The target is an integrase from Actinomycetes.

Target sequence: MTNHQPDADPDATIARTAVYEYLTARSEHWRQLAIATHDGDRQAIYHAAENRLTRWREQGTLDSWVANDVLEAAKQNAAREHSEALATPVGSAVSEAAVQRVQAIRRWCRAQGYVLSDDVTEGE

Starting binder sequence: RDIREILRELFEELFDRLLRIVRRIRRRRRRGDDDDDDDDEEEFDRLLSELIKAEIIYQLLAAA

The predicted pose of the binder on its target:
């Protein structure tokens, strides 16, 4: 294949999708707050938050705190799915996929050089 | 109080500070005086980032 597909890294695909979906959901949350608000000054704050998250999503700009939040959200989702899945084989397969998604995101974030909360061990 | 209440109070404090900044900027623009807007816009940008982070942390705790 030519350079039209230079990146076949499945971890990067998973991580970028997770970041995109995360920022979309967060931006949509703020948009809904703005729609529900009738005070123009308050509404401006909600739209500013919506726009900041949309800009980060579209620019592909990511810093370590966003990467950590995405990873933490993925871990909590996997834990919830695991708790729900204990009773059935179908639930177990869904839970395994969620764990694999967390690991893919973690590997990708480390490859990018982001400082992850998981990398700060029991140094307290 | 639990940690969720502390974060809610932090969120509300950040939001109130942002609201005061927005209102201050709008008053100055009505008067045609833009000299202090740059400082207020920088503070707004900083507090907005903190507001977004506080809301995210609250949502992660509520989902746990």
């Amino acid at each position: 294949m030519t350079n039209h597909q230079p990146d076949a890294d499945p971890d990067a695909t998973i991580a970028r999708t997770a970041v995109y979906e995360y920022l979309t959901a967060r931006s949509e949350h703020w948009r809904q707050l703005a729609i529900a608000t009738h005070d123009g000054d308050r509404q401006a704050i909600y739209h500013a938050a919506e726009n900041r998250l949309t800009r980060w999503r579209e620019q592909g700009t990511l810093d370590s705190w966003v990467a950590n939040d995405v990873l933490e959200a993925a871990k909590q989702n996997a834990a919830r799915e695991h708790s729900e899945a204990l009773a059935t084989p179908v639930g177990s397969a869904v839970s395994e996929a969620a764990v694999q998604r967390v690991q893919a995101i973690r590997r990708w974030c480390r490859a990018q050089g982001y400082v992850l909360s998981d990398d700060v061990t029991e140094g307290e | 109080r639990d940690i969720r209440e502390i974060l809610r109070e932090l969120f509300e404090e950040l939001f109130d500070r942002l609201l005061r900044i927005v209102r201050r900027i709008r008053r100055r623009r009505r008067r045609g005086d833009d000299d202090d807007d740059d400082d207020d816009e920088e503070e707004f940008d900083r507090l907005l980032s903190e507001l977004i982070k506080a809301e995210i942390i609250y949502q992660l705790l509520a989902a746990a």

Every structure and binding outcome described here is a computational prediction, not a measurement.

## Mutant 1

Would you expect L18I+F44W+E55M+I56V to loosen this binder's hold on the target? Yes, the predicted hold loosens. On the binder's second helix, Met55 gives up glutamate's bonds to target Arg26 and His29, though binder Gln59 now hydrogen-bonds to both. The smaller Val56 leaves target Tyr22 and Asp69, and Trp44 leaves target Ile45, which first-helix Ile18 still touches. Thinner packing may be responsible, but no single mutation can be blamed.

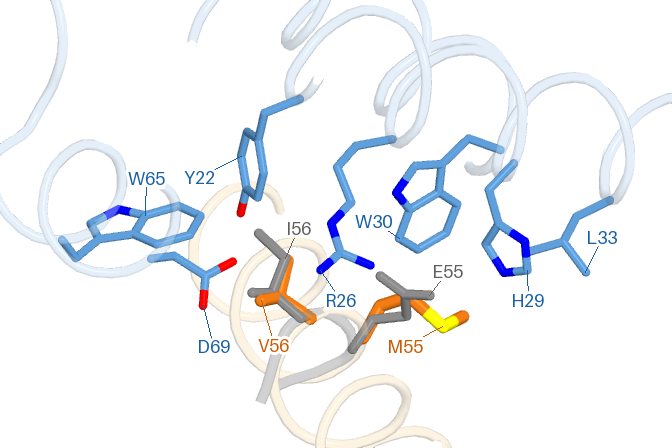
I56V and E55M near target Tyr22, Arg26 and His29, with old side chains gray, new ones orange and target residues blue. Only one of the repeated predictions is pictured each time, with dashes for its possible hydrogen bonds; the description keeps to bonds found in a majority of the models.

## Mutant 2

What's the binding verdict on F15M? Indifferent: no real change is predicted. On the first helix, methionine lies against target Arg42, Ile45 and Tyr46 just as phenylalanine does, suggesting that this patch needs hydrophobic bulk but not necessarily a ring.

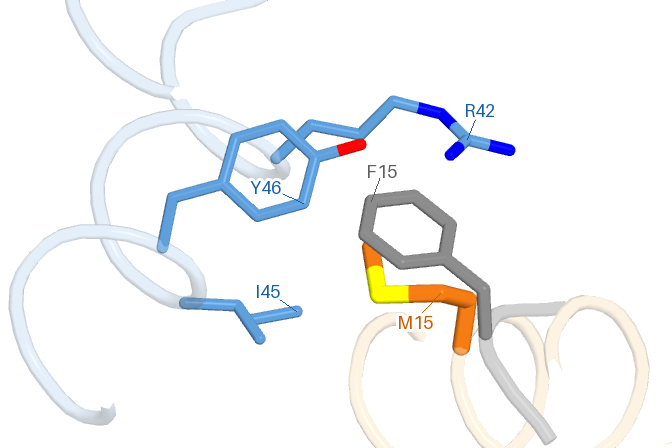
F15M beside target Arg42, Ile45 and Tyr46.

## Mutant 3

Does F11P+V22I+R23K+I52V bind more tightly than the running best? No, less tightly in the model. Pro11 loses the contact with target Trp30 and may distort the first helix. Ile22 no longer touches target Asp41, and Lys23 lacks arginine's salt bridges to target Asp39 and Asp41. On the second helix, Val52 trades target Arg52 for Trp56. Any of these could contribute.

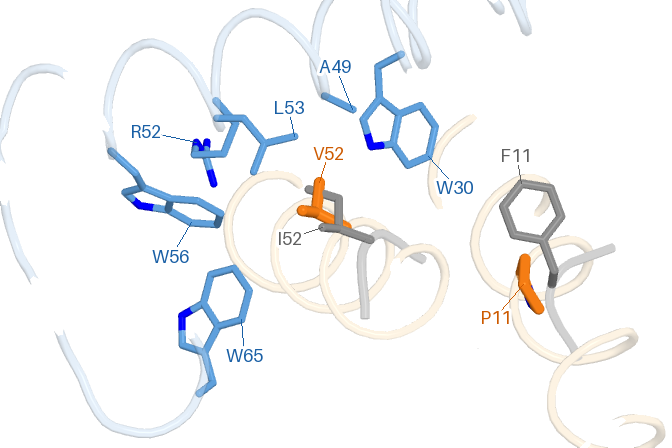
I52V and F11P with target Trp30, Arg52 and Trp56.

## Mutant 4

Would you expect L51I+I52R+K53M+A63K to loosen the hold? Yes, the predicted hold is far looser, and no reliable bound arrangement emerges. In the running best, second-helix Leu51 and Lys53 rest on target Trp30 and Trp65, while Ile52 sits against target Ala49, Arg52 and Leu53. Forcing a positive charge into that largely hydrophobic spot, beside another arginine, is a plausible cause.

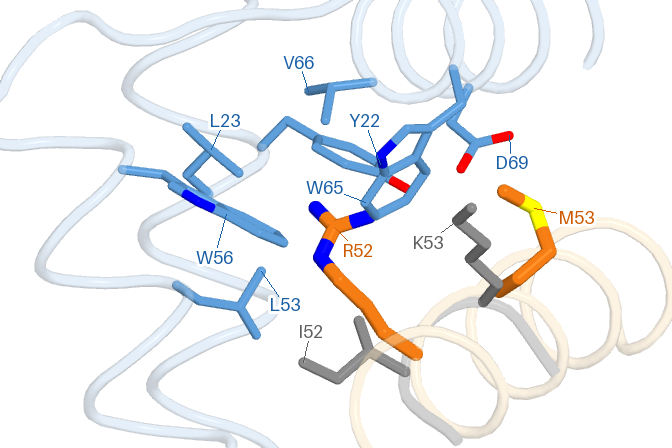
I52R and K53M laid onto the earlier pose, near target Leu53, Trp56 and Trp65.

## Mutant 5

What's the binding verdict on F44L+D45A+E55R? Unfavorable: weaker binding is predicted. All three sit on the second helix. Leu44 loses phenylalanine's packing on target Ile45 and Ala48, Ala45 cannot form aspartate's salt bridge to target Arg52, and Arg55 drops the one to target Arg26. This mutant alone cannot tell us which loss matters.

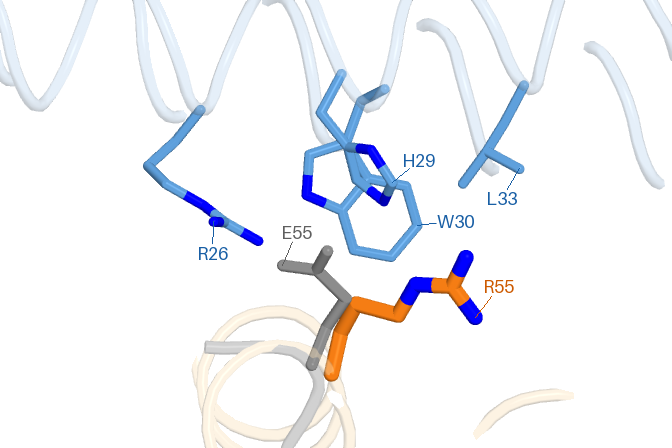
E55R beside target Arg26, His29 and Trp30.

## Mutant 6

Does E55R alone bind more tightly than the running best? No, it is predicted to bind about as tightly. The salt bridge to target Arg26 goes, but Arg55 still hydrogen-bonds to target His29 and leans on Trp30. Binder Gln59 gains hydrogen bonds to target Arg26 and His29, perhaps compensating. The previous setback therefore probably involves F44L, D45A or both.

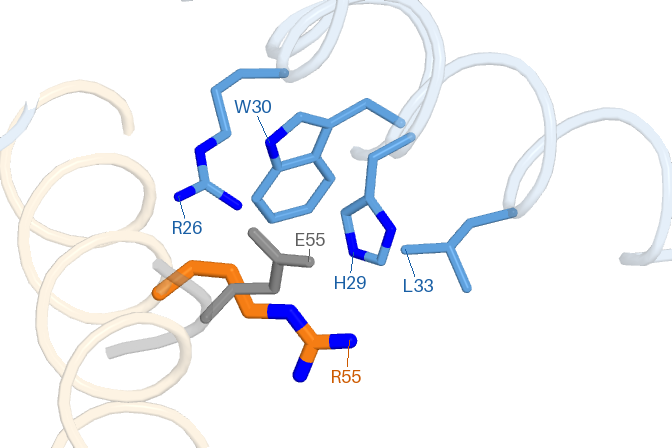
E55R with target Arg26, His29 and Trp30.

## Mutant 7

Would you expect K53R to loosen the hold? No, the computed hold is essentially unchanged. Both lysine and arginine offer a long side chain that can reach from the second helix to target Trp65.

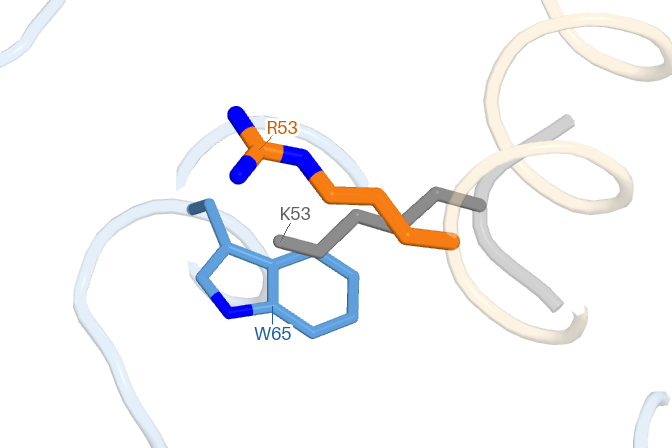
K53R beside target Trp65.

## Mutant 8

What's the binding verdict on F15H+R23Y+R26K? Unfavorable: much weaker binding is predicted. On the first helix, His15 hydrogen-bonds to target Arg42 and Tyr46 but leaves Ile45, as does binder Val22. Tyr23 replaces two salt bridges with a hydrogen bond to target Asp41, while Lys26 keeps its bridge to that residue. The new hydrogen bonds apparently cannot repay the lost packing and charge pairing.

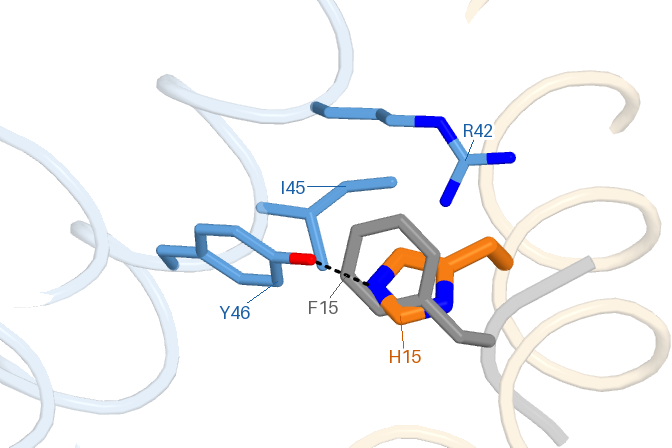
F15H beside target Arg42, Ile45 and Tyr46.

## Mutant 9

Does L48H+E55W+I56L+A64L bind more tightly than the running best? No, far less tightly by prediction, and the model cannot place it with confidence. Second-helix Leu48 normally covers target Ala48, Ala49 and Arg52, a surface that may suit polar histidine poorly. Bulky Trp55 and the differently branched Leu56 could also upset the fit, while Ala64, at the binder's end, has no steady contact to lose.

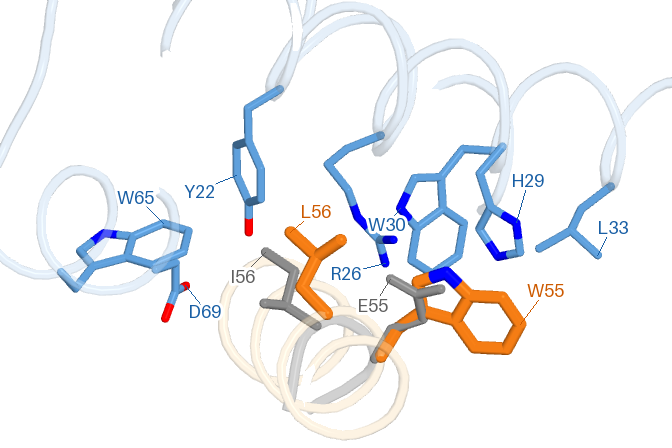
E55W and I56L laid onto the earlier pose, near target Tyr22, His29 and Trp30.

## Mutant 10

Would you expect Q59D to loosen the hold? No, the predicted hold stays about the same. Late in the second helix, Gln59 only grazes target Arg26 and His29, whereas aspartate forms a salt bridge with that arginine. The cost of pulling both charges from water may cancel the benefit.

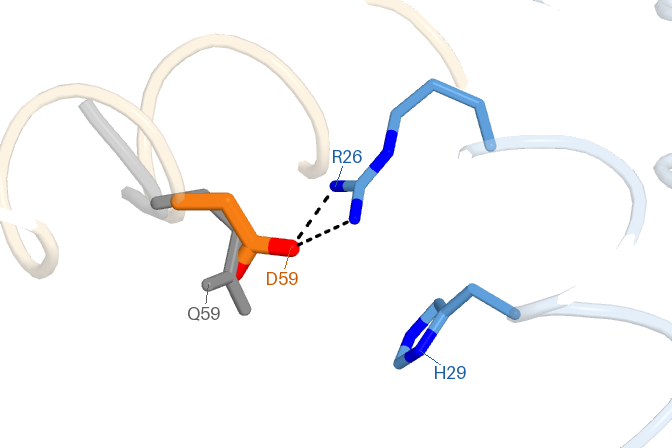
Q59D near target Arg26 and His29.

## Mutant 11

What's the binding verdict on F15L+F44W+L60Y+A64P? Indifferent: little change is predicted. Leu15 loses target Tyr46 but keeps Arg42 and Ile45, and this time Trp44 retains both target Ile45 and Ala48. Near the binder's end, Tyr60 touches target Asp69 instead of Ala73 and Gln76, and Pro64 makes no lasting contact. Keeping the hydrophobic cover over target Ile45 may be what counts.

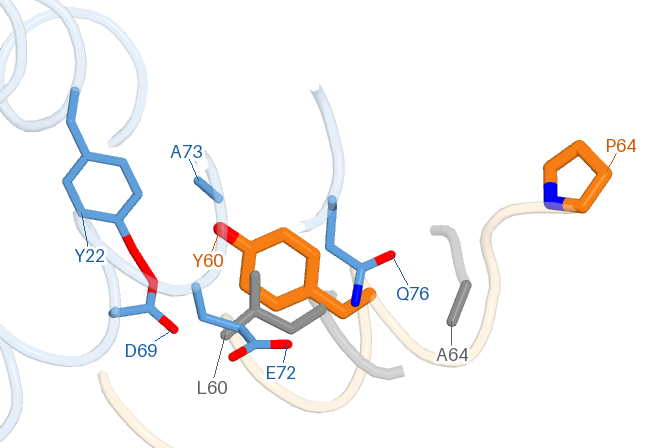
L60Y and A64P near target Asp69, Ala73 and Gln76.

## Mutant 12

Does F15H+L18T+L19E+D45I bind more tightly than the running best? No, predicted binding is far weaker, with no dependable placement on the target. Three first-helix residues that cover target Ile45 all turn polar, and Glu19 would bring negative charge close to target Asp41. Isoleucine at binder position 45 also cannot pair with target Arg52. Together, these probably dismantle much of the interface.

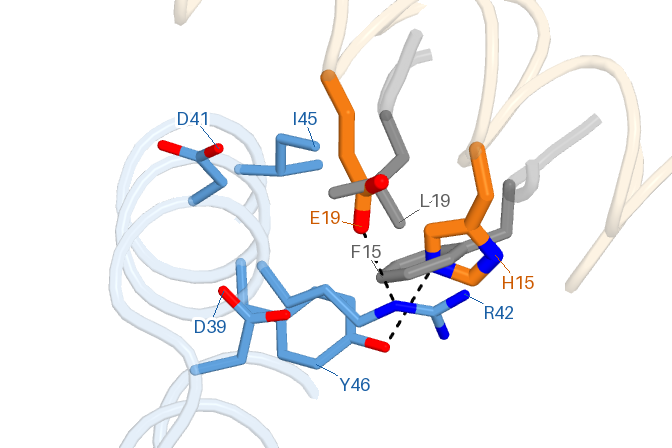
L19E and F15H near target Asp41, Arg42 and Ile45.

## Mutant 13

Would you expect F15D+D45Q+L48F+I52E to loosen the hold? Yes, drastically in the model, which finds no convincing complex. Asp15 and Glu52 put charges where hydrophobic side chains cover target Ile45 and Leu53, which is probably costly despite the arginines nearby. Gln45 removes the charge that pairs with target Arg52, and Phe48 may crowd target Ala48 and Ala49.

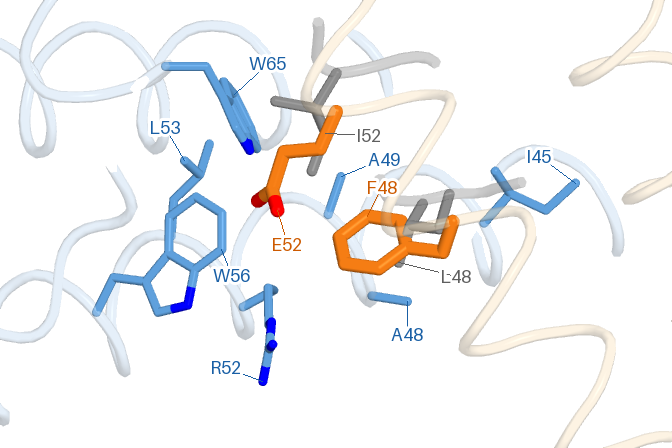
I52E and L48F near target Ala48, Ala49, Arg52 and Leu53.

## Mutant 14

What's the binding verdict on I56F+Q59S+L60R? Favorable: stronger binding is predicted, and this becomes the running best. On the second helix, Phe56 keeps isoleucine's contacts with target Tyr22, Trp65 and Asp69 and also reaches Arg26. Arg60 exchanges leucine's packing for a salt bridge to target Asp69, while Ser59 makes no steady contact. A ring among aromatic neighbors and a new charge pair could both help, though neither is tested alone.

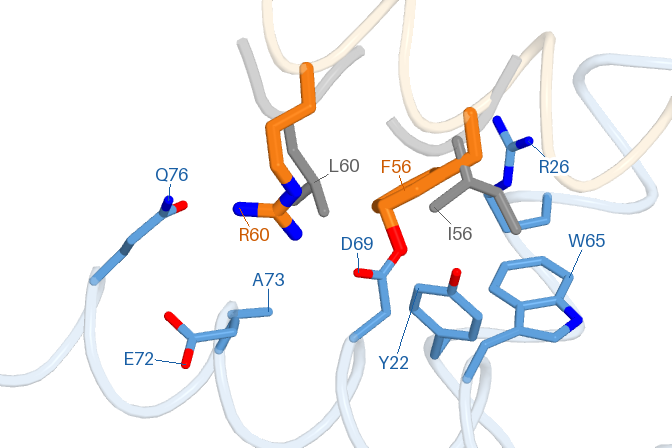
I56F and L60R among target Tyr22, Arg26, Trp65 and Asp69.

## Mutant 15

Does S49T bind more tightly than the running best? Yes, more tightly by prediction, so it is carried forward. Threonine preserves serine's hydrogen bond from the second helix to target Arg52, and nearby binder Ile52 gains contact with target Trp56. The added methyl group may make the local fit more snug.

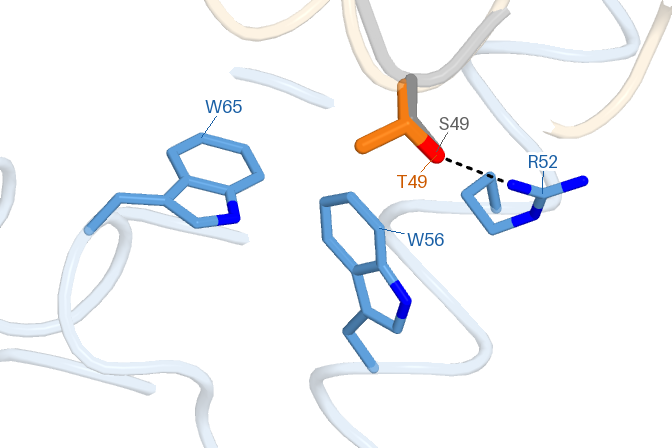
S49T near target Arg52, Trp56 and Trp65.

## Mutant 16

Would you expect F15K+E55G+F56Y to loosen the hold? Yes, the modelled hold loosens. Lys15 replaces hydrophobic packing with a positive charge beside target Arg42. Gly55 gives up the contacts with target His29 and Trp30 and may destabilize its helix. Tyr56 loses the contacts Phe56 now makes with target Leu53 and Trp65. Each is a plausible cost.

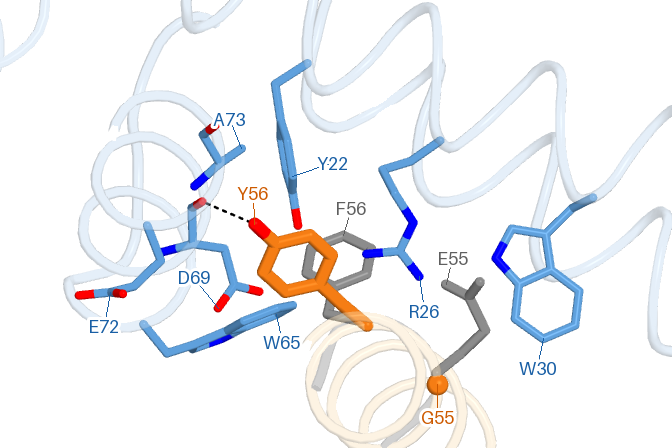
F56Y and E55G near target Tyr22, Arg26, Trp30 and Trp65.

## Mutant 17

What's the binding verdict on F11M+F15M+R26K+E43I? Favorable: stronger binding is predicted, and all four mutations are kept. Met15 retains phenylalanine's three partners, and Lys26 preserves the salt bridge to target Asp41. Met11 loses target Trp30, and second-helix position 43 has no steady contact before or after. Elsewhere, binder Thr49 gains target Trp65 and binder Ile52 regains target Leu53. The contacts do not clearly explain the gain, and F15M alone makes little difference on the starting design.

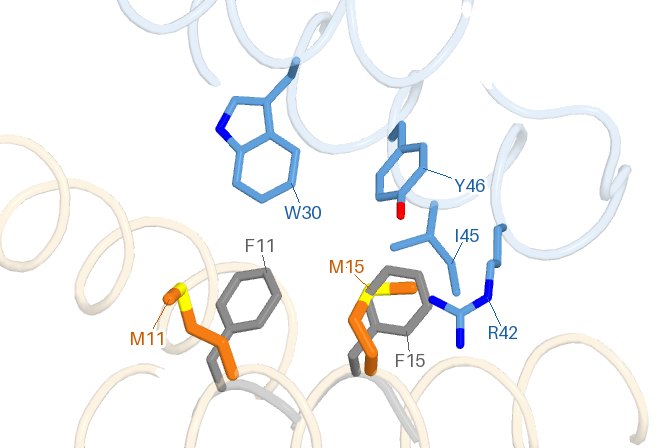
F15M and F11M with target Trp30, Arg42, Ile45 and Tyr46.

## What the target wants

The best design is mutant 17, which combines I56F+Q59S+L60R, S49T and F11M+F15M+R26K+E43I. It has a confidently modelled interface and is predicted to bind far better than the start.

Final binder sequence: RDIREILRELMEELMDRLLRIVRRIKRRRRRGDDDDDDDDEEIFDRLLTELIKAEFIYSRLAAA

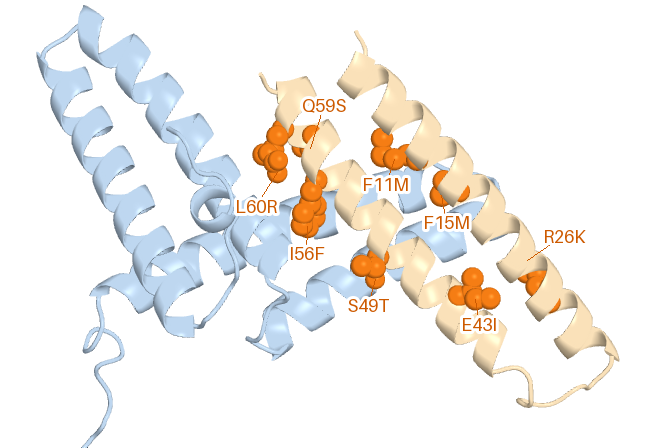
The final complex, with the target pale blue, the binder pale orange and side chains that differ from the start as orange spheres.

The predictions favor two helices with a hydrophobic face. Binder Met15, Leu18, Leu19, Val22 and Phe44 surround target Ile45, and position 15 also accepts phenylalanine or, in one combination, leucine. Binder Leu48 and Ile52 cover target Ala49 and its neighbors, Leu51 rests on target Trp30, and Phe56 supplies a ring near target Tyr22 and Trp65.

Around that face, the favored design matches charges: binder Arg23 and Lys26 with target Asp41, binder Arg60 with target Asp69, and binder Asp45 with target Arg52. Threonine is preferred to serine at binder position 49. Position 53 accepts lysine or arginine, and position 55 glutamate or arginine.

The predictions argue against polar or charged side chains at binder positions 15, 18, 19, 48 and 52, and against smaller ones at 44, 52 and 56. These warnings come from mutants with several mutations, so each is an inference.